Engineer: An arginine on one of the target's loops meets both backbone and side chains of the starting binder. The target is the C-terminal domain-containing protein from Clostridia related to transposon Tn7 transposition protein TnsD.

Its sequence is: MTNRFPSIYDDETVYSWFCRYLVNSGIWREHEIAKELFVNSTNVISKLFIGNINKDTENNIEKVISIENLLKHHTMFYVYTGYCSNDYANEFLYNLKTDCYKTELNIRRPRSENRQLKYCPMCIIEDRKKYGEAYWHNIHQIRMLPICPIHKCKLHNSEIRYIGYGRVREKLSPLEMMNLNFDVEYNTNEMLDKIVEYAIDRYYKQDIKDIGIDYLSIRKENWGLRSNIISFYKRYWY

The starting minibinder is: MMSDEEFDELYEKVMKKLFKVIEKANKKKWKKLEELIELFLEAQALEIFGDDEKIREILEEILKAVDELDKS

A model of the two together, with the target as the first chain:
Amino acid sequence: MTNRFPSIYDDETVYSWFCRYLVNSGIWREHEIAKELFVNSTNVISKLFIGNINKDTENNIEKVISIENLLKHHTMFYVYTGYCSNDYANEFLYNLKTDCYKTELNIRRPRSENRQLKYCPMCIIEDRKKYGEAYWHNIHQIRMLPICPIHKCKLHNSEIRYIGYGRVREKLSPLEMMNLNFDVEYNTNEMLDKIVEYAIDRYYKQDIKDIGIDYLSIRKENWGLRSNIISFYKRYWY
Amino acid sequence: MMSDEEFDELYEKVMKKLFKVIEKANKKKWKKLEELIELFLEAQALEIFGDDEKIREILEEILKAVDELDKS
């Protein structure tokens, strides 16, 4: 029997959404998760993108949201493609849809301990009021952001690692199953607020309109420090 | 190619120094800091290519600029 995916929440990560689906479906064990969602029994839930979802999962997702919109708005897609040409961003999207895990393996990521799933205690309170439950927000997972852009308070690290070699051992971890820290520490550093605002504008402006897909070509003329780097990029990106 | 350890060390060093300067910065430094944040975001985006040489070059450029900015 195929269960229906629930509504996806505003800015909810795919990982959060899949966790909510699986918990609501009574699916907890890793081999059952792989059989339910993915093409191979060894597949695990991606925290960056969508994984290699099987055909039934693709069809069920499409009843709620298109795969393209899911990738564009509920994953790290814009974090990684914000400096690409339009053509490369479309190629990356195609690669994610064709073989997501292979595409993820080519990403050179730090193993930094600061790469834990993050949450804002104030967002949890608001999520519970609005939706009846809290969830992992995509905006909180951006590497540079130690502060919630909405509430201007410190983000808390969970025990769930964003990047993990121990994929097979990882428990299904929707936000509501975590040991949550509700301490609120507001940011008092004005410059940090501006950095957070800048990074958010950088990533989410592209989501609003398709014309800003090629940020790298726009910013070339406005950055003297970047001229050597931009020349190097053009051989690979354009 | 950087080892995983070399990459982690360089990345953490850049982050630590950049945020230290951000904490001490005044308005005169904002435009320069914005440029360095942009470079950092670009280095992050380059991770999809796995091009360690480009990533290293950008991160080292940030370190040089942060050290100069910390003096002023």
């Amino acid at each position: 029997m195929t269960n229906r995916f629930p509504s996806i929440y505003d800015d909810e990560t795919v990982y959060s959404w899949f966790c909510r689906y699986l918990v609501n479906s009574g699916i907890w064990r890793e081999h059952e998760i792989a059989k339910e969602l993915f093409v191979n029994s060894t597949n695990v839930i991606s925290k960056l993108f969508i994984g290699n979802i099987n055909k039934d999962t693709e069809n069920n997702i499409e009843k709620v949201i298109s795969i393209e919109n899911l990738l564009k708005h509920h994953t790290m897609f814009y974090v990684y493609t914000g400096y690409c040409s339009n053509d490369y961003a479309n190629e990356f999207l195609y690669n994610l849809k064709t073989d997501c895990y292979k595409t993820e393996l080519n990403i050179r990521r730090p193993r930094s301990e600061n790469r834990q799933l993050k949450y804002c205690p104030m967002c949890i309170i608001e999520d519970r009021k609005k939706y009846g439950e809290a969830y992992w927000h995509n905006i909180h997972q951006i590497r540079m952001l130690p502060i919630c852009p909405i509430h201007k308070c410190k983000l808390h690290n969970s025990e769930i690692r964003y990047i993990g070699y121990g994929r097979v051992r990882e428990k299904l971890s929707p936000l509501e199953m975590m040991n949550l820290n509700f301490d609120v520490e507001y940011n008092t550093n004005e410059m940090l607020d501006k950095i957070v605002e800048y990074a958010i504008d950088r990533y989410y402006k592209q989501d609003i309109k398709d014309i800003g897909i090629d940020y790298l070509s726009i910013r070339k003329e406005n950055w003297g420090l970047r001229s050597n780097i931009i020349s190097f990029y053009k051989r690979y990106w354009y | 190619m950087m080892s995983d350890e070399e990459f982690d060390e360089l990345y953490e060093k850049v982050m630590k120094k950049l945020f230290k300067v951000i904490e001490k910065a005044n308005k005169k430094k904002w435009k320069k800091l914005e440029e360095l944040i942009e470079l950092f975001l670009e280095a992050q985006a380059l991770e999809i290519f796995g091009d360690d040489e480009k990533i290293r070059e950008i991160l080292e450029e940030i370190l040089k600029a942060v050290d100069e900015l910390d003096k002023s």

Analyst: That arginine is the target's Arg108. The binder has 72 residues, so any higher residue number belongs to the target. All structures and binding outcomes here are computed, not measured.

Engineer: The binder's Lys54, in helix 3, rests against the target's Phe232. Characterise the binding outcome of Lys54 to Phe.

Analyst: Predicted binding is essentially unchanged, so the starting design stays. Phe54 meets Ile229 instead, the binder shifts, and Met2 and Ser3 lose their backbone hydrogen bonds to Arg108. Gains and losses seem to cancel.

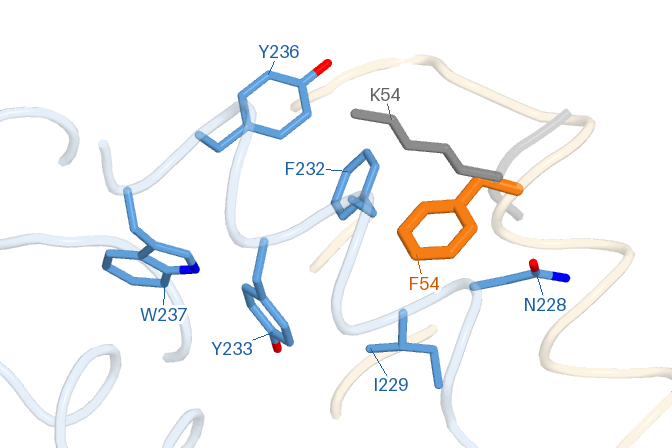
Lys54 to Phe near the target's Ile229 and Phe232, with the old side chain gray, the new one orange and target residues blue. These views use one predicted model apiece and draw its polar contacts as dashes; the text goes by what most predictions agree on, which may be fewer bonds.

Engineer: Glu47, in helix 2, forms a salt bridge with Arg143, a hydrogen bond with Tyr80 and a backbone hydrogen bond with Arg108. How is binding affected by Glu47 to Tyr?

Analyst: Negatively, in the prediction, so the edit is dropped. Tyr47 lies along Arg108, Arg109 and Pro110 and hydrogen-bonds to the Arg109 backbone, but the binder moves and Phe7 loses part of its hold on that loop. A neutral ring probably cannot replace an acid between these arginines.

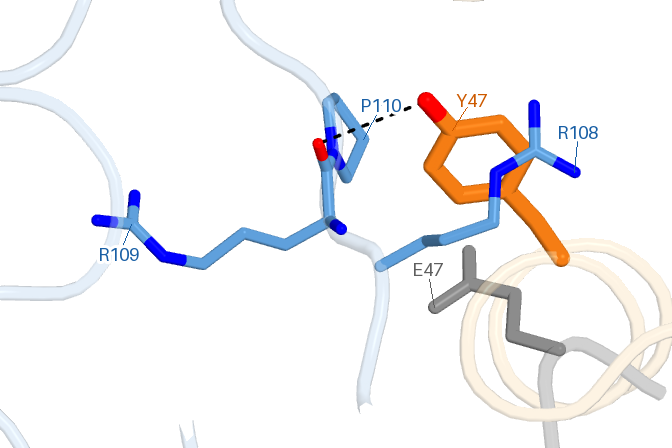
Glu47 to Tyr beside the target's Arg108, Arg109 and Pro110, with the old binder overlaid on the new pose.

Engineer: Phe19, in helix 1, sits against Met144, Pro146 and Leu192, while Lys32, in helix 2, has no lasting target contact. Classify Phe19 to Tyr with Lys32 to Arg: enhancing, neutral or detrimental?

Analyst: Neutral for predicted affinity, and neither is kept. Tyr19 retains Pro146 and Leu192 and hydrogen-bonds to the Met144 backbone, while Arg32 also stays clear of the target. The new bond may only repay the cost of taking a hydroxyl out of water.

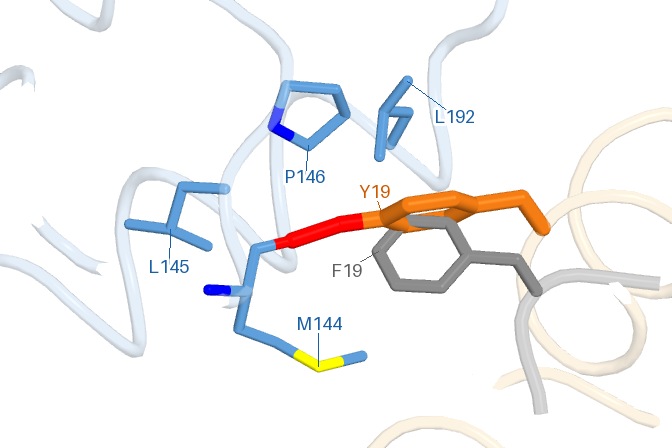
Phe19 to Tyr among the target's Met144, Pro146 and Leu192.

Engineer: Glu38, in helix 2, hydrogen-bonds to Tyr83 and Tyr198 and pairs with Arg202. Tell me whether Glu38 to Asp leaves binding better or worse.

Analyst: Better, as modelled, and this becomes the best design so far. Asp38 keeps all those polar links and leans on Tyr198 instead of Tyr83. A shorter acid may hold the same network with less flexibility to give up on binding.

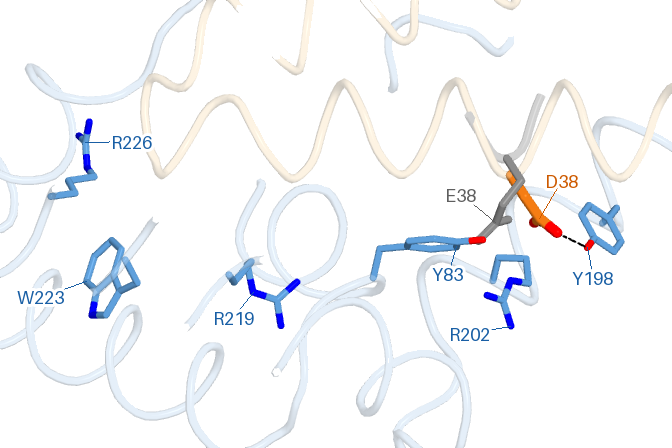
Glu38 to Asp with the target's Tyr83, Tyr198 and Arg202.

Engineer: In helix 2, Trp30 lies against Met191, Lys194 and Ile195, and Ile48 against Tyr80 and Phe92. Is Trp30 to Tyr with Ile48 to Ala an upgrade?

Analyst: Yes, a predicted upgrade, and both are carried forward. Tyr30 and Ala48 keep those partners, and the binder's Leu33 now reaches Met191. Smaller side chains may let the helix settle more comfortably, but neither edit can be credited alone.

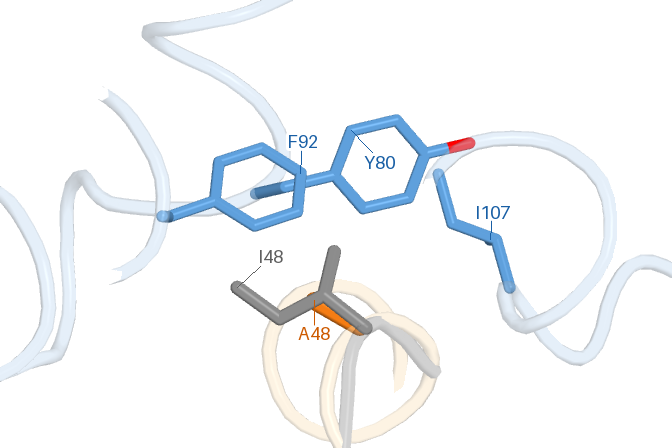
Ile48 to Ala near the target's Tyr80, Phe92 and Ile107, with the old binder overlaid on the new pose.

Engineer: Leu41, midway along helix 2, touches Tyr83, Arg202 and Tyr203. Is Leu41 to Trp better, worse or the same as the best design so far?

Analyst: About the same by prediction, so Leu41 stays. Trp41 contacts Val79, Tyr83, Ile142, Met144 and Ala199, and hydrogen-bonds to the Ala199 backbone. However, Asp38 trades its Arg202 salt bridge for one with Lys209, and Glu42 loses one with Arg219. The ring seems to fit at some cost to its neighbours.

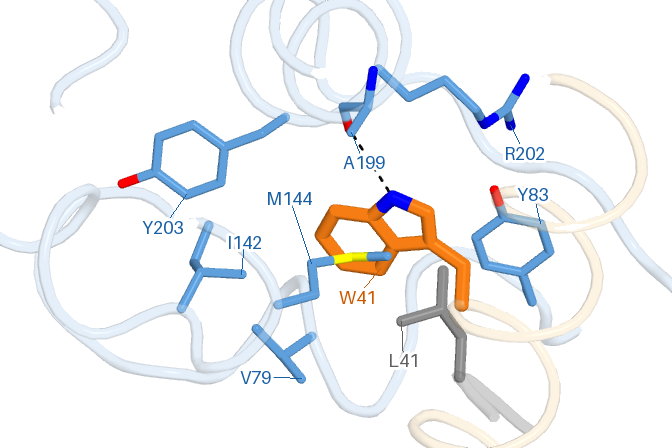
Leu41 to Trp among the target's Val79, Tyr83, Met144 and Ala199.

Engineer: Tyr11, in helix 1, rests on Pro110 and Arg143 and hydrogen-bonds to the latter. Characterise the outcome of Tyr11 to Trp.

Analyst: Computed binding is about unchanged, and Tyr11 remains. Trp11 lies against Arg143 but gives up the hydrogen bond and Pro110. Another aromatic face beside that arginine is apparently enough, perhaps helped by the binder's Met15 reaching it too.

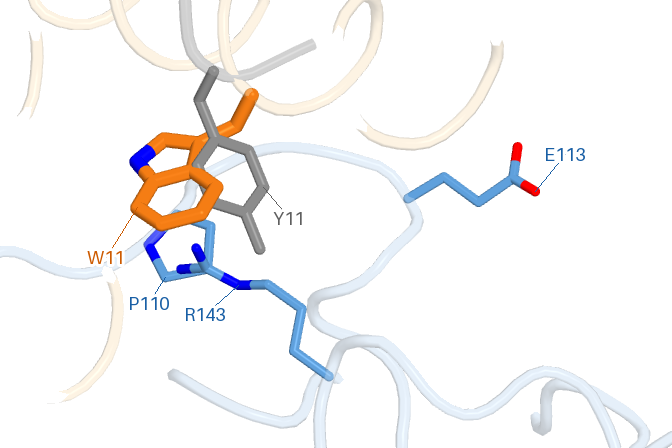
Tyr11 to Trp near the target's Pro110 and Arg143.

Engineer: Starting from that same tyrosine against Pro110 and Arg143, how is binding affected by Tyr11 to Arg?

Analyst: It is predicted to suffer, so the edit is discarded. Arg11 brings a positive charge close to Arg143, and Phe7 comes away from Arg109 and Pro110. Since tryptophan also loses the hydrogen bond without a clear penalty, repulsion or the missing ring is the likelier cause.

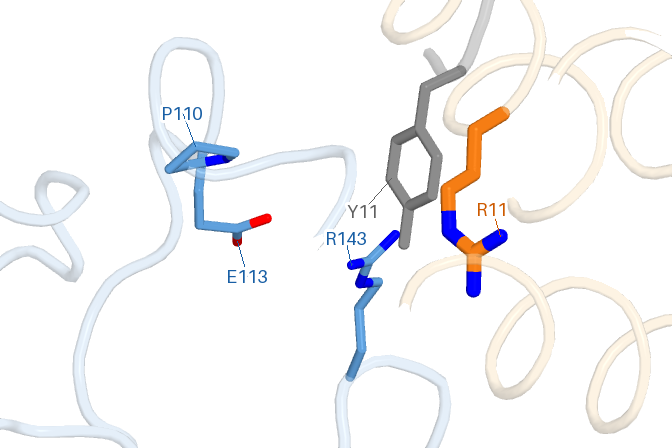
Tyr11 to Arg near the target's Pro110, Glu113 and Arg143.

Engineer: Glu34, in helix 2, lies against Tyr198. Classify the effect of Glu34 to Lys.

Analyst: Enhancing, according to the prediction, which makes this the best design so far. Lys34 lies against the same tyrosine and nothing else changes, so the contacts do not explain the gain. Lysine might suit the aromatic face, or favor the binder's Asp38 one helical turn away.

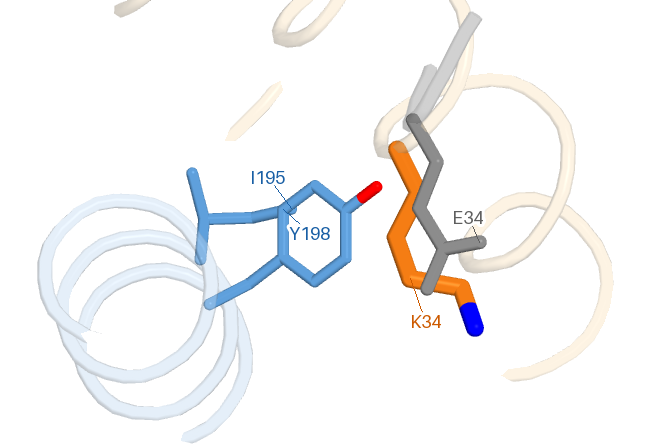
Glu34 to Lys beside the target's Ile195 and Tyr198.

Engineer: Ala45, in helix 2, only grazes Val79, Tyr80 and Tyr83. Does Ala45 to Ser leave binding better or worse?

Analyst: Neither; modelled binding looks about equal, and Ala45 stays. Ser45 hydrogen-bonds to the backbones of Val79 and Tyr83. Those bonds may just offset the water that serine sheds and its weaker preference for a helix.

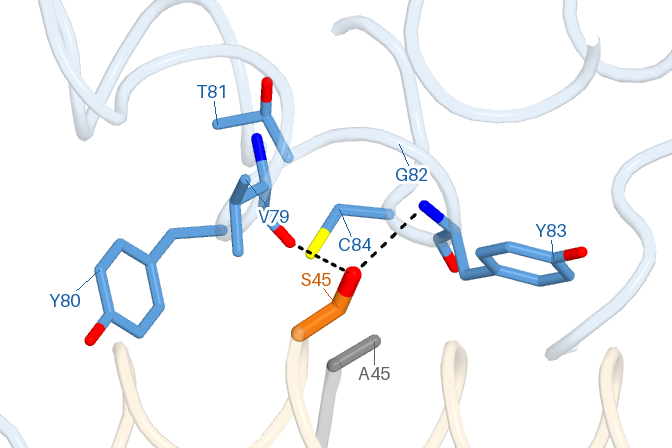
Ala45 to Ser beside the target's Val79, Tyr80 and Tyr83.

Engineer: Leu41 now touches Tyr83, Met144 and Tyr203, with Ala45 still skimming the surface nearby. Is Leu41 to Trp together with Ala45 to Ser an upgrade?

Analyst: No, more of a predicted sidegrade, and neither is kept. Trp41 adds Ala199 and Ser45 makes its backbone bonds, but the binder's Gln44 loses its hydrogen bond to Tyr203. The pair seems to exchange contacts without a net gain.

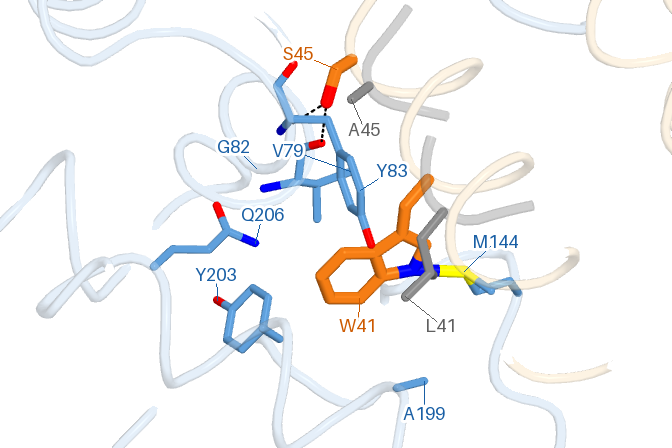
Leu41 to Trp and Ala45 to Ser near the target's Val79, Tyr83, Met144, Ala199 and Tyr203.

Engineer: Glu42, in helix 2, just brushes Tyr215. Is Glu42 to Leu better, worse or the same?

Analyst: Predicted binding is much the same, so Glu42 remains. Leu42 nestles against Tyr83 and Tyr215, but the binder shifts and Phe49 leaves Tyr88. One hydrophobic contact probably comes at the price of another.

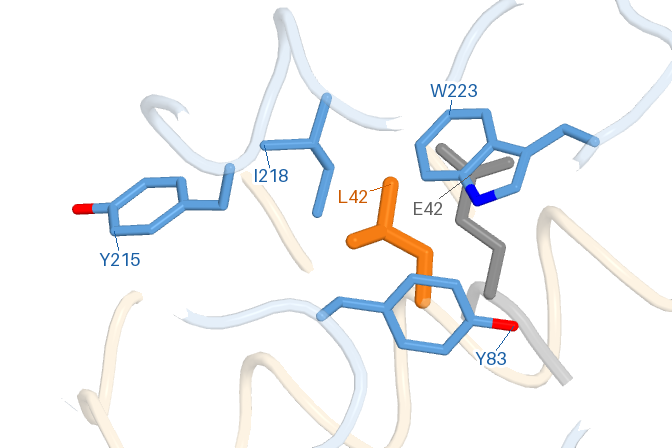
Glu42 to Leu near the target's Tyr83 and Tyr215.

Engineer: Lys27, early in helix 2, hardly reaches Met191, and Leu41 still meets Tyr83, Met144 and Tyr203. Characterise Lys27 to Asp with Leu41 to Trp.

Analyst: Expected binding is roughly unchanged, and both are set aside. Asp27 forms a salt bridge with Lys194, and Trp41 hydrogen-bonds to the Ala199 backbone, while Gln44 again loses its bond to Tyr203. A salt bridge at the rim may be worth little when water competes for both charges.

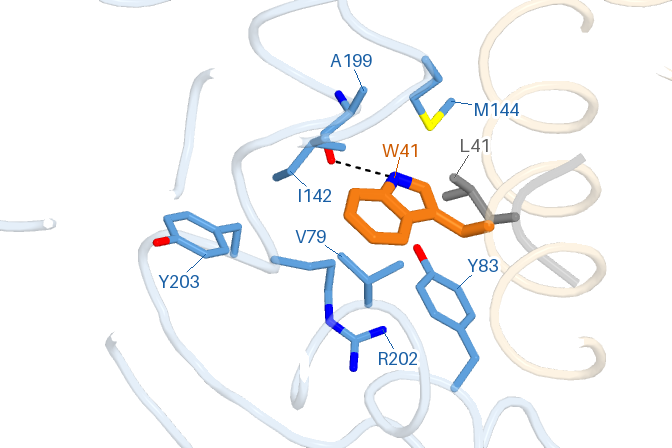
Leu41 to Trp among the target's Val79, Tyr83, Ile142, Met144 and Ala199.

Engineer: Phe7, in helix 1, covers Arg108, Arg109 and Pro110. How is binding affected by Phe7 to Glu?

Analyst: Negatively, as computed, so Phe7 stays. Glu7 finds no stable partner despite the nearby arginines. Asp8 and Tyr11 lose Pro110, and Met2 loses its bond to Arg108. The ring probably anchors this end of the binder in a way that opposite charge alone cannot.

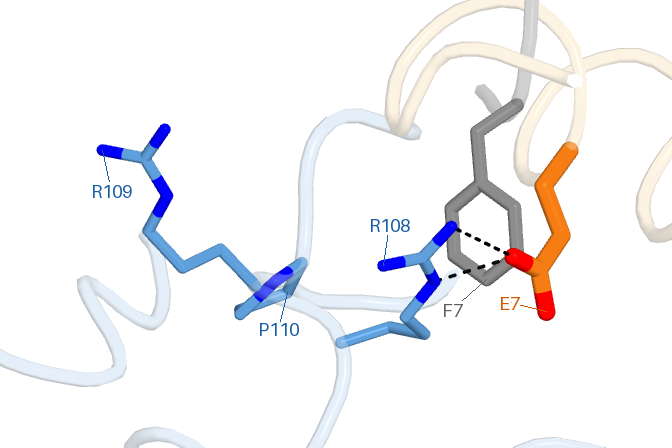
Phe7 to Glu beside the target's Arg108, Arg109 and Pro110.

Engineer: Phe40, within helix 2, rests on Met144. Classify the effect of Phe40 to Pro.

Analyst: Strongly detrimental in the prediction, and the edit is rejected. Pro40 still touches Met144, but the binder is repositioned, with Phe7 losing Arg109, Asp8 losing its packing against Arg111 and Ile22 leaving Met191. Proline lacks the backbone amide hydrogen that a helix relies on, so it likely distorts the main binding helix.

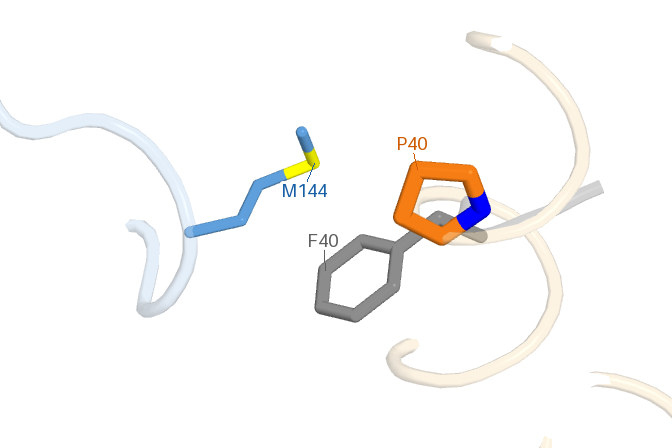
Phe40 to Pro beside the target's Met144.

Engineer: Which design is best overall?

Analyst: The one carrying Trp30 to Tyr, Glu34 to Lys, Glu38 to Asp and Ile48 to Ala. It is predicted to bind far better than the start, with a confidently modelled interface.

Its sequence is: MMSDEEFDELYEKVMKKLFKVIEKANKKKYKKLKELIDLFLEAQALEAFGDDEKIREILEEILKAVDELDKS

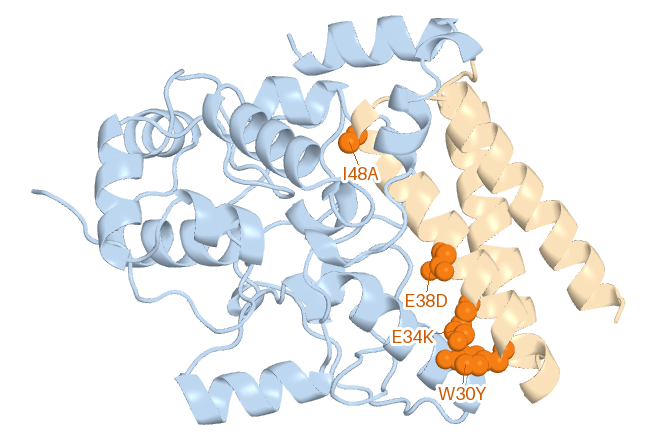
The final complex, with the target pale blue, the binder pale orange and the side chains that differ from the start as orange spheres.

Engineer: What does this target want from a binder?

Analyst: Around the target's Arg108 loop and Arg143, the predictions favor aromatic rings at binder positions 7 and 11 and an acid at 47, with Asp4 and Asp52 also pairing with Arg108. Met15, Phe19, Ile22, Ile37, Phe40 and Leu41 cover the hydrophobic surface around Met144, Leu192 and Ile195. Near Tyr198 and Arg202, they favor a short acid at 38 and lysine at 34. Tyr30 and Ala48 are favored as a pair.

They argue against a positive charge at 11, trading the ring at 7 for an acid or the acid at 47 for a ring, and above all proline inside helix 2. Extra bulk at 41 and extra hydrogen bonds at 45 bring no predicted gain, whereas the favored edits largely keep existing partners and change the side chain that meets them.